The target was a DUF1836 domain-containing protein.

Target sequence: MSESLNDWGQKIEVATLPRWDSLPDIDLYMDQVISLVTKYLAPIITTHDQALLTKSMVNNYVKLELVPAPVKKKYTRVHLAFLIAITLLKQVLTIPEIRTGIVYQGRVSGTHEAYNLFCDAQEHALKIIGRQAQGLETSGLFSEKIASNDFIVTAATASLAAKLLTQKNVQLAEVSDILKDNPPAPTTKVKAKTADKEKKETAHHDN

Starting minibinder sequence: NSFFPLDSEKFVEWSKSFISFLFRSLKELGGKVTLEELKEAIRRNFFPKEAEAIFSNPELRKFIDDLIEEHEREQ

Predicted starting complex, target first:
Amino acid sequence: MSESLNDWGQKIEVATLPRWDSLPDIDLYMDQVISLVTKYLAPIITTHDQALLTKSMVNNYVKLELVPAPVKKKYTRVHLAFLIAITLLKQVLTIPEIRTGIVYQGRVSGTHEAYNLFCDAQEHALKIIGRQAQGLETSGLFSEKIASNDFIVTAATASLAAKLLTQKNVQLAEVSDILKDNPPAPTTKVKAKTADKEKKETAHHDN
Amino acid sequence: NSFFPLDSEKFVEWSKSFISFLFRSLKELGGKVTLEELKEAIRRNFFPKEAEAIFSNPELRKFIDDLIEEHEREQ
């Protein structure tokens, strides 16, 4: 049975991302990086059959210069931060757009602050969508004027949140459509219950 | 908040990797990168104490100068 919209909304509203100072400050092998990123993102992105991050994806991001090269096959929290952001942003942006956004935001704020700003913006957007899913009062995703320096991070994080809400509702609609297409068999066979037949035939008093 | 002690070999190795990344990103944006542009990128992308350590470290200063010098020769 699919998780209800309300239950999903409760989880999404309180989902968090680790900030720069909370990321492990040790040398990491690629398998450890993949495990950590997957763990950090599991509360936000649900996958069934596909890994969120693979070795070939990490290697490709290094080759495309989206993240710094590893040193002696080791990775650091710098890589964790970039990979968290890239894995989320690729849901709504192309790789070239992500590269431009990373370079731009890093130049405006620096990498550490840009990463924390991204986390703040994403959690803010997830809180709004999570409350919406619960039927609770909340602000809009764009309730304030956005400074132009923040357009990329604010719009991208809002887009991902909206995408997640959309995907959850499509999932729930597909379950509902399956039940509608295969209704339980009716048990009525008599004329009083054939009044059901007359009701069907007459659509009489249906507006 | 530094990942490694600022006087450690590990700090130097990781700084080189990240400085190289910043340098290549700047090249892609504008083609030509000046020493001052790279220094500014370092200031914005490292903590202030880390940037100070980088600019005070002879090996890292030489690494930065070498990147710029090679870049200038390619022009």
């Amino acid at each position: 049975m699919s998780e209800s919209l309300n239950d999903w909304g409760q989880k999404i509203e309180v989902a968090t991302l680790p900030r720069w100072d909370s990321l492990p400050d040790i040398d990491l092998y690629m398998d450890q990086v993949i495990s950590l990123v997957t763990k950090y993102l599991a509360p936000i992105i649900t996958t069934h059959d596909q890994a969120l991050l693979t070795k070939s994806m990490v290697n490709n991001y290094v080759k495309l210069e989206l993240v710094p090269a590893p040193v002696k096959k080791k990775y650091t929290r710098v890589h964790l931060a970039f990979l968290i952001a890239i894995t989320l942003l690729k849901q709504v942006l192309t790789i070239p757009e992500i590269r431009t956004g990373i370079v731009y935001q890093g130049r405006v704020s620096g990498t550490h602050e840009a990463y924390n700003l991204f986390c703040d913006a994403q959690e803010h957007a997830l809180k709004i969508i999570g409350r919406q899913a619960q039927g609770l009062e909340t602000s809009g995703l764009f309730s304030e004027k956005i400074a132009s320096n923040d357009f990329i991070v604010t719009a991208a994080t809002a887009s991902l949140a909206a995408k997640l809400l959309t995907q959850k509702n499509v999932q729930l609609a597909e379950v509902s459509d399956i039940l509608k297409d295969n209704p339980p068999a009716p048990t009525t066979k008599v004329k009083a219950k054939t009044a059901d037949k007359e009701k069907k035939e007459t659509a009489h008093h249906d507006n | 908040n530094s990942f490694f002690p600022l006087d450690s070999e590990k700090f130097v190795e990781w700084s080189k990797s990240f400085i190289s990344f910043l340098f290549r990103s700047l090249k892609e944006l504008g083609g030509k990168v000046t020493l001052e542009e790279l220094k500014e990128a370092i200031r914005r992308n490292f903590f202030p104490k880390e940037a100070e350590a980088i600019f005070s470290n002879p090996e890292l200063r030489k690494f930065i100068d070498d990147l710029i010098e090679e870049h200038e020769r390619e022009q």

All structures and binding outcomes described here were computed predictions, and none was measured experimentally.

The first variant carried W14Y in helix 1 of the binder. The starting design could not be placed reliably on the target, so W14 had no assignable contacts. The predicted interaction gained strength, and the variant became the template, meaning the best design so far and the basis for subsequent substitutions. Y14 hydrogen-bonded to target D27 and lay against D27, V71 and T76. A smaller ring bearing a hydroxyl may have suited this partly polar patch better than the indole.

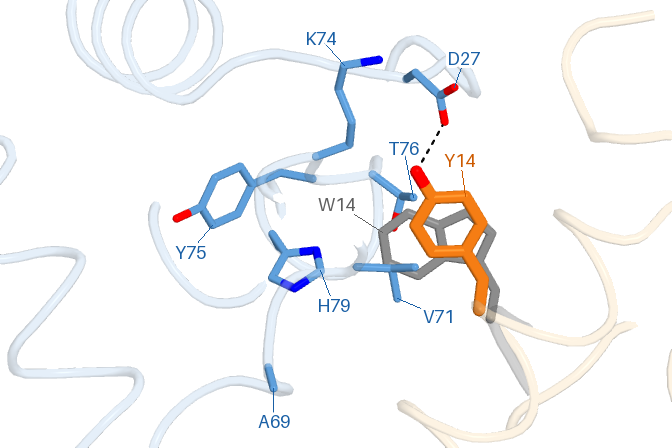
W14Y near target D27, V71 and T76, with the old side chain in gray, the new one in orange and target residues in blue. Throughout, dashed lines are the polar contacts of just the one model drawn; the description keeps to bonds found in a majority of the models.

F18W enlarged a helix 1 residue that rested against target P68, V78 and T111. With this substitution, predicted affinity fell sharply. The binder no longer had a well-defined position, suggesting that this largely nonpolar site accommodated a phenyl ring but not the bulkier indole.

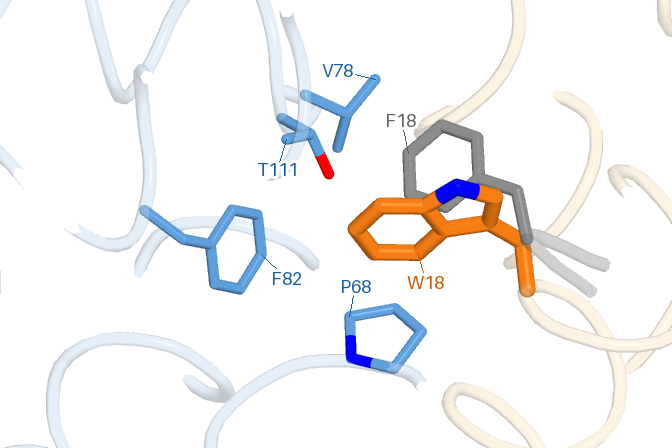
F18W with target P68, V78, F82 and T111.

R44V, in helix 2, replaced an arginine that only grazed the target segment from R107 to T111. In the model, it appeared to leave the binder worse at binding. No reliable placement was obtained, and the arginine's marginal contacts did not explain the loss. The low helix propensity of β-branched valine may have contributed.

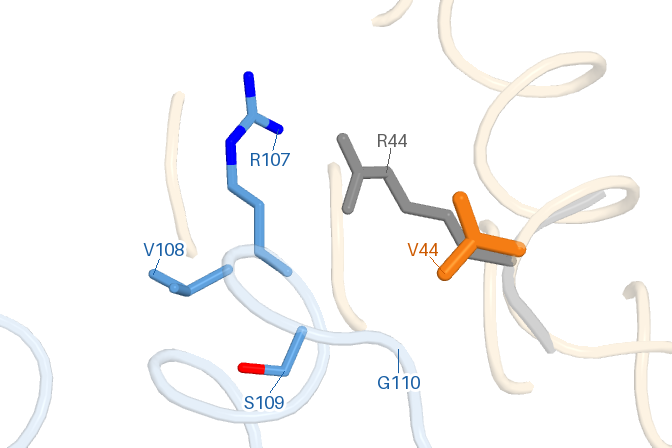
R44V beside target R107, V108, S109 and G110.

E28Y replaced a helix 1 glutamate that formed a salt bridge with target R99. Predicted binding moved steeply upward, and the variant became the template. Y28 lay against target R99 and T100 and hydrogen-bonded to T100. The ring probably covered more of the target helix than the glutamate had, while still offering a polar group. The gain came despite losses elsewhere: the hydrogen bond from Y14 to target D27, and the contacts of L29 and N45 with target R107 and G110, respectively.

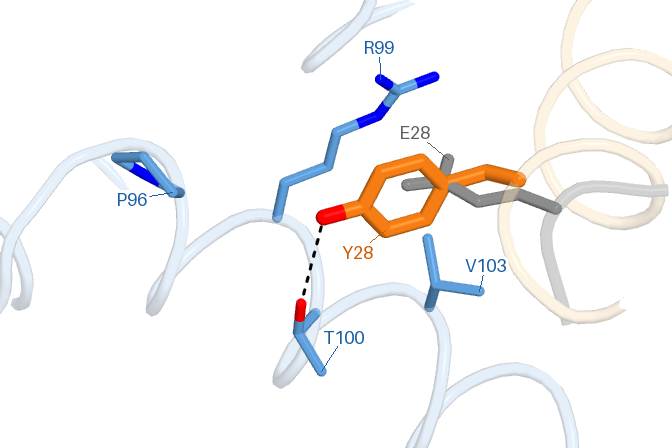
E28Y with target P96, R99, T100 and V103.

F3G removed a side chain from the binder's N-terminal loop, where F3 contacted target D25 and I26 and made a backbone hydrogen bond to D25. In silico, affinity was on par with that of the template, which was retained. G3 only brushed D25, implying that the phenylalanine's contacts contributed little net binding.

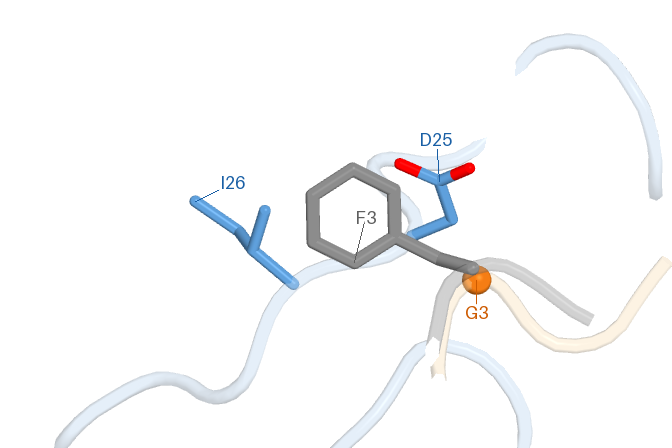
F3G beside target D25 and I26.

F3N put a polar amide in place of the same ring next to target D25 and I26. The variant was predicted to perform about as well as the template and was not adopted. N3 kept contact with D25 alone. Together with the glycine result, this suggested a position tolerant of changes in both size and polarity.

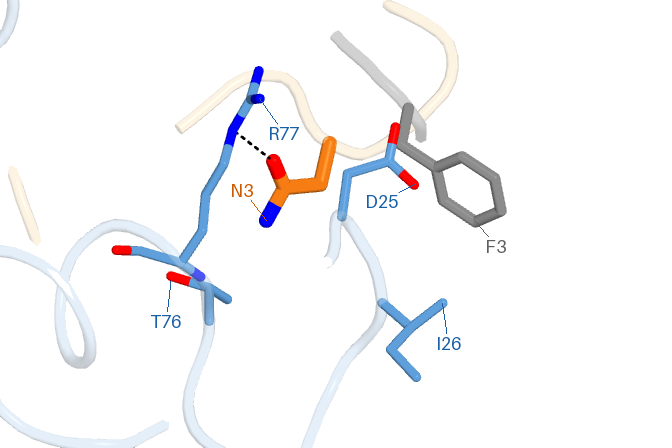
F3N with target D25, I26, T76 and R77.

F21L altered a helix 1 residue seated against target L66, V67, P68 and F82. The modelled interaction lost much of its strength relative to the template, and the binder could not be positioned with confidence. Leucine preserved hydrophobicity, so this nonpolar patch probably also required the reach or flat face of the aromatic ring.

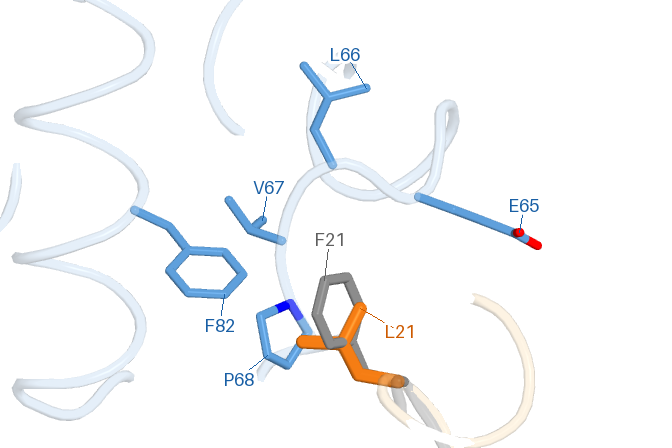
F21L laid onto the template's pose, with target L66, V67, P68 and F82.

F47Y added a hydroxyl to a binder loop residue that leaned on target H112. Predicted affinity rose, and the substitution was carried forward. Y47 preserved the H112 contact and formed hydrogen bonds to target D21 and R77. The likely benefit was that the hydroxyl, as both donor and acceptor, could engage these charged neighbors without sacrificing ring packing.

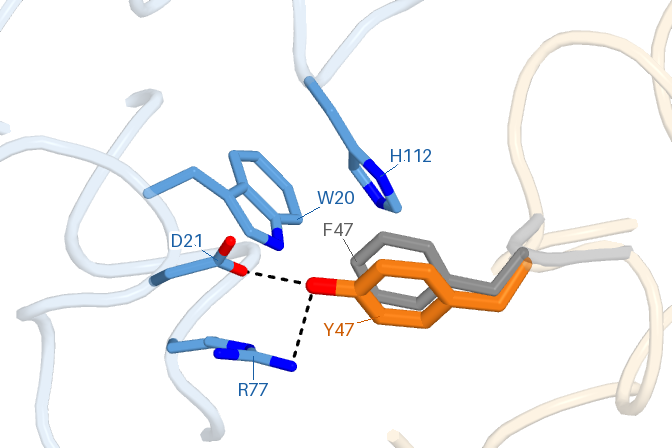
F47Y with target W20, D21, R77 and H112.

R44E reversed the charge of the helix 2 arginine, which in the current template hydrogen-bonded to the backbone of target R107 and V108. In the model, the change appeared to weaken binding, and it was not kept. E44 made only glancing contact with target G110 and T111. Glutamate cannot ordinarily donate hydrogen bonds to backbone carbonyls, although those bonds may not have been the whole explanation, since valine had also been unfavorable when they were absent. A close approach of like charges, binder K10 and target K74, disappeared without offsetting the decline.

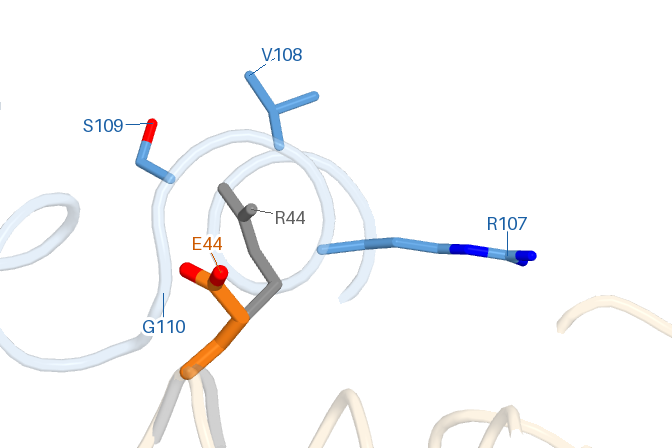
R44E beside target R107, V108, S109 and G110.

F4M/N45S changed a loop residue that touched target D27 and a helix 2 residue that hydrogen-bonded to the backbone and side chain of target T111. The direction of predicted binding was upward, and both substitutions entered the template. M4 had no persistent target contact, whereas S45 hydrogen-bonded to T111 and made a backbone hydrogen bond to target H112. Binder F3 gained contact with target D27, Y14 met target K74, and R44 formed a backbone-to-backbone hydrogen bond with target T111. Backbone hydrogen bonds from binder N1 to target R77 and from F3 to target D25 were lost, as was the close approach of K10 to target K74. The smaller serine may have let helix 2 settle closer, but neither substitution was tested alone.

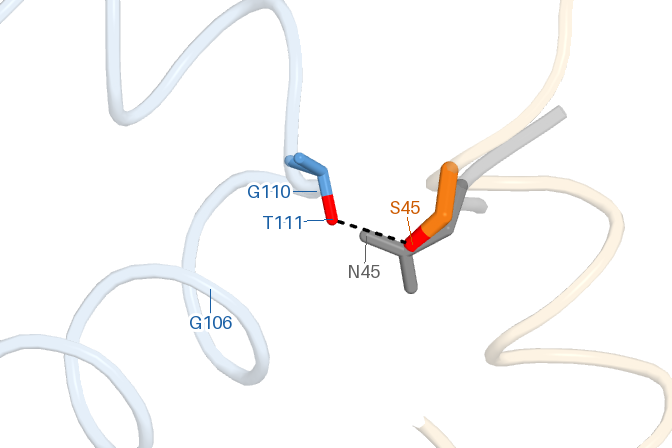
N45S with target G106, G110 and T111.

F21L/L26D combined two helix 1 substitutions. F21 occupied the patch formed by target L66, V67, P68 and F82, while L26 scarcely reached target R107. Computed affinity declined greatly relative to the template, and no dependable binding geometry emerged. F21L alone had already caused a large predicted loss and could have accounted for this one, leaving the effect of L26D unresolved.

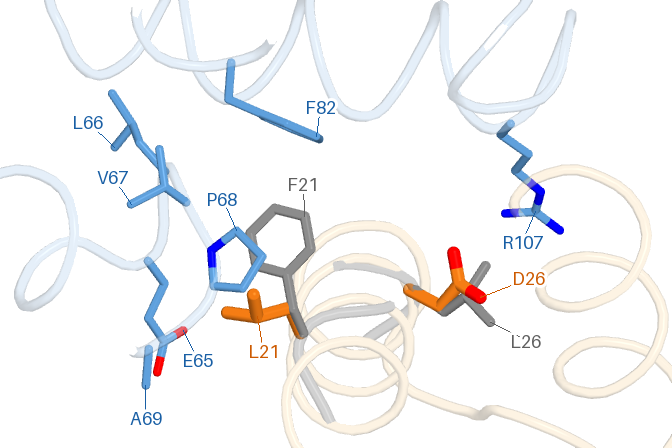
F21L/L26D laid onto the template's pose, with target L66, V67, P68, F82 and R107.

R44H replaced an arginine that now hydrogen-bonded to the backbone of target R107 and V108, touched S109 and shared a main-chain hydrogen bond with T111. Against the target, the variant was predicted to perform on par with the template, which remained unchanged. H44 kept only the main-chain bond. The arginine's side-chain contacts therefore seemed dispensable in this background. The earlier losses might have reflected valine's branching and glutamate's charge, although both were tested in different templates.

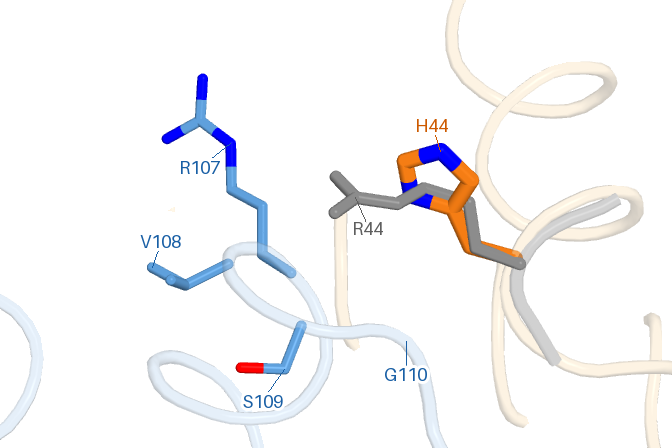
R44H beside target R107, V108, S109 and G110.

R73K exchanged one basic residue for another in helix 4, at a position with no sustained target contact. The predicted interaction kept roughly the strength of the template, and arginine was retained. K73 likewise did not engage the target, consistent with a conservative change away from the interface.

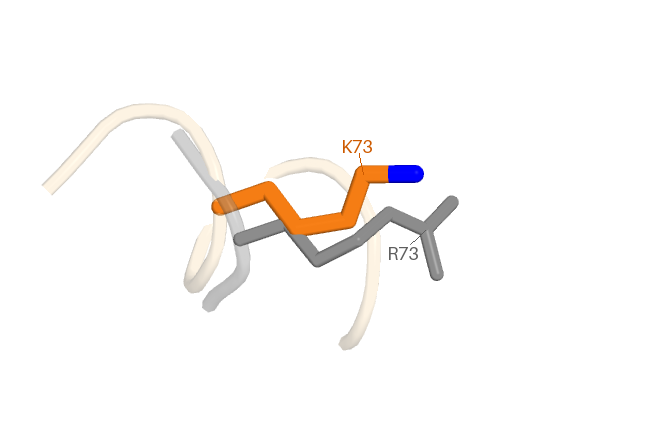
R73K, with no target residue near enough to be drawn.

F3G/Y47D replaced two aromatic loop residues. F3 lay against target D25, I26 and D27, while Y47 hydrogen-bonded to target D21 and R77 and rested on R77 and H112. With this pair, predicted affinity fell steeply. G3 had no lasting target contact, D47 made only a hydrogen bond to H112, and binder Y14 lost its contact with target K74. Because F3G had been neutral in an earlier template, Y47D was the likelier cause, though it was not tested separately. Aspartate lacked the ring and reach of tyrosine and may have been repelled by target D21.

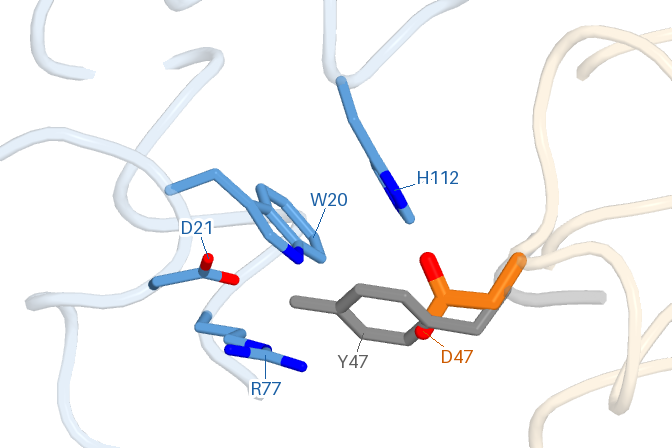
Y47D with target W20, D21, R77 and H112.

F21N introduced a small polar side chain where the helix 1 phenylalanine met target L66, V67, P68 and F82. In the model, it appeared to leave the binder far worse at binding. Placement on the target became uncertain, as it had with leucine, supporting the inference that this patch needed a large, flat, nonpolar partner.

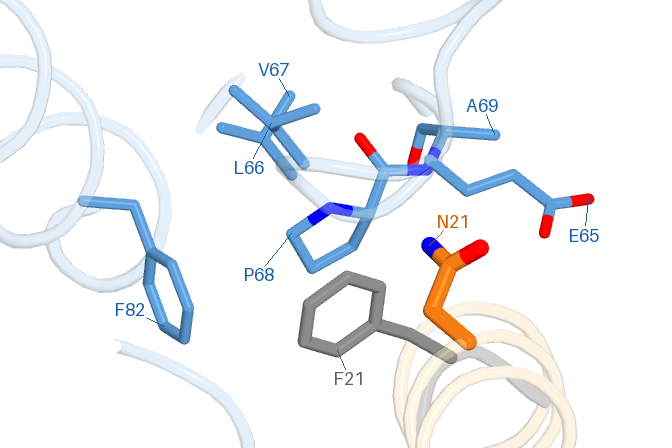
F21N laid onto the template's pose, with target L66, V67, P68 and F82.

The best design in the series carried F4M/W14Y/E28Y/N45S/F47Y. It ranked far above the starting design in predicted binding, and its interface was modelled with confidence.

Final sequence: NSFMPLDSEKFVEYSKSFISFLFRSLKYLGGKVTLEELKEAIRRSFYPKEAEAIFSNPELRKFIDDLIEEHEREQ

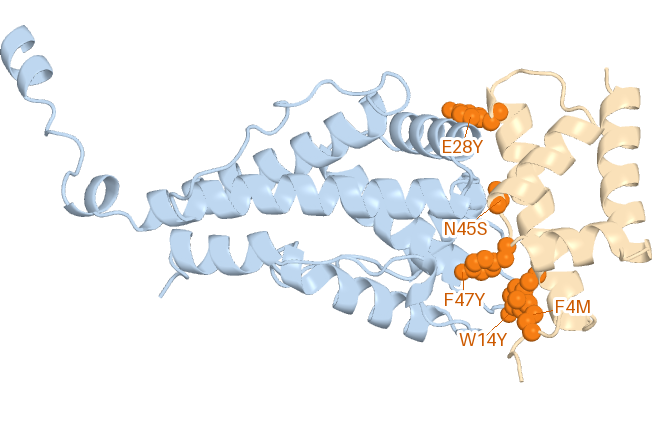
The whole final complex, with the target in pale blue, the binder in pale orange and side chains differing from the start as orange spheres.

Overall, the predictions favored an aromatic face on binder helix 1. Phenylalanines at positions 18 and 21 covered the nonpolar surface around target P68, flanked by Y14 near target V71, K74 and T76 and by Y28 against target R99 and T100. In the loop after helix 2, they favored tyrosine at position 47, which combined packing against target R77 and H112 with hydrogen bonds to D21 and R77. Helix 2 engaged target T111 and H112 largely through backbone hydrogen bonds, with arginine or histidine at position 44 and serine at 45, the latter assessed only alongside F4M. Salt bridges joined binder K10, E13, R24 and E37 to target D27, K72, E65 and R107, respectively, but their importance was not tested.

Binder positions 3 and 73 tolerated the single substitutions tried. The predictions argued against tryptophan at 14 or 18, leucine or asparagine at 21, valine or glutamate at 44, and probably aspartate at 47. They favored phenylalanine where the target surface was mostly nonpolar, and tyrosine where a ring could lie among polar side chains.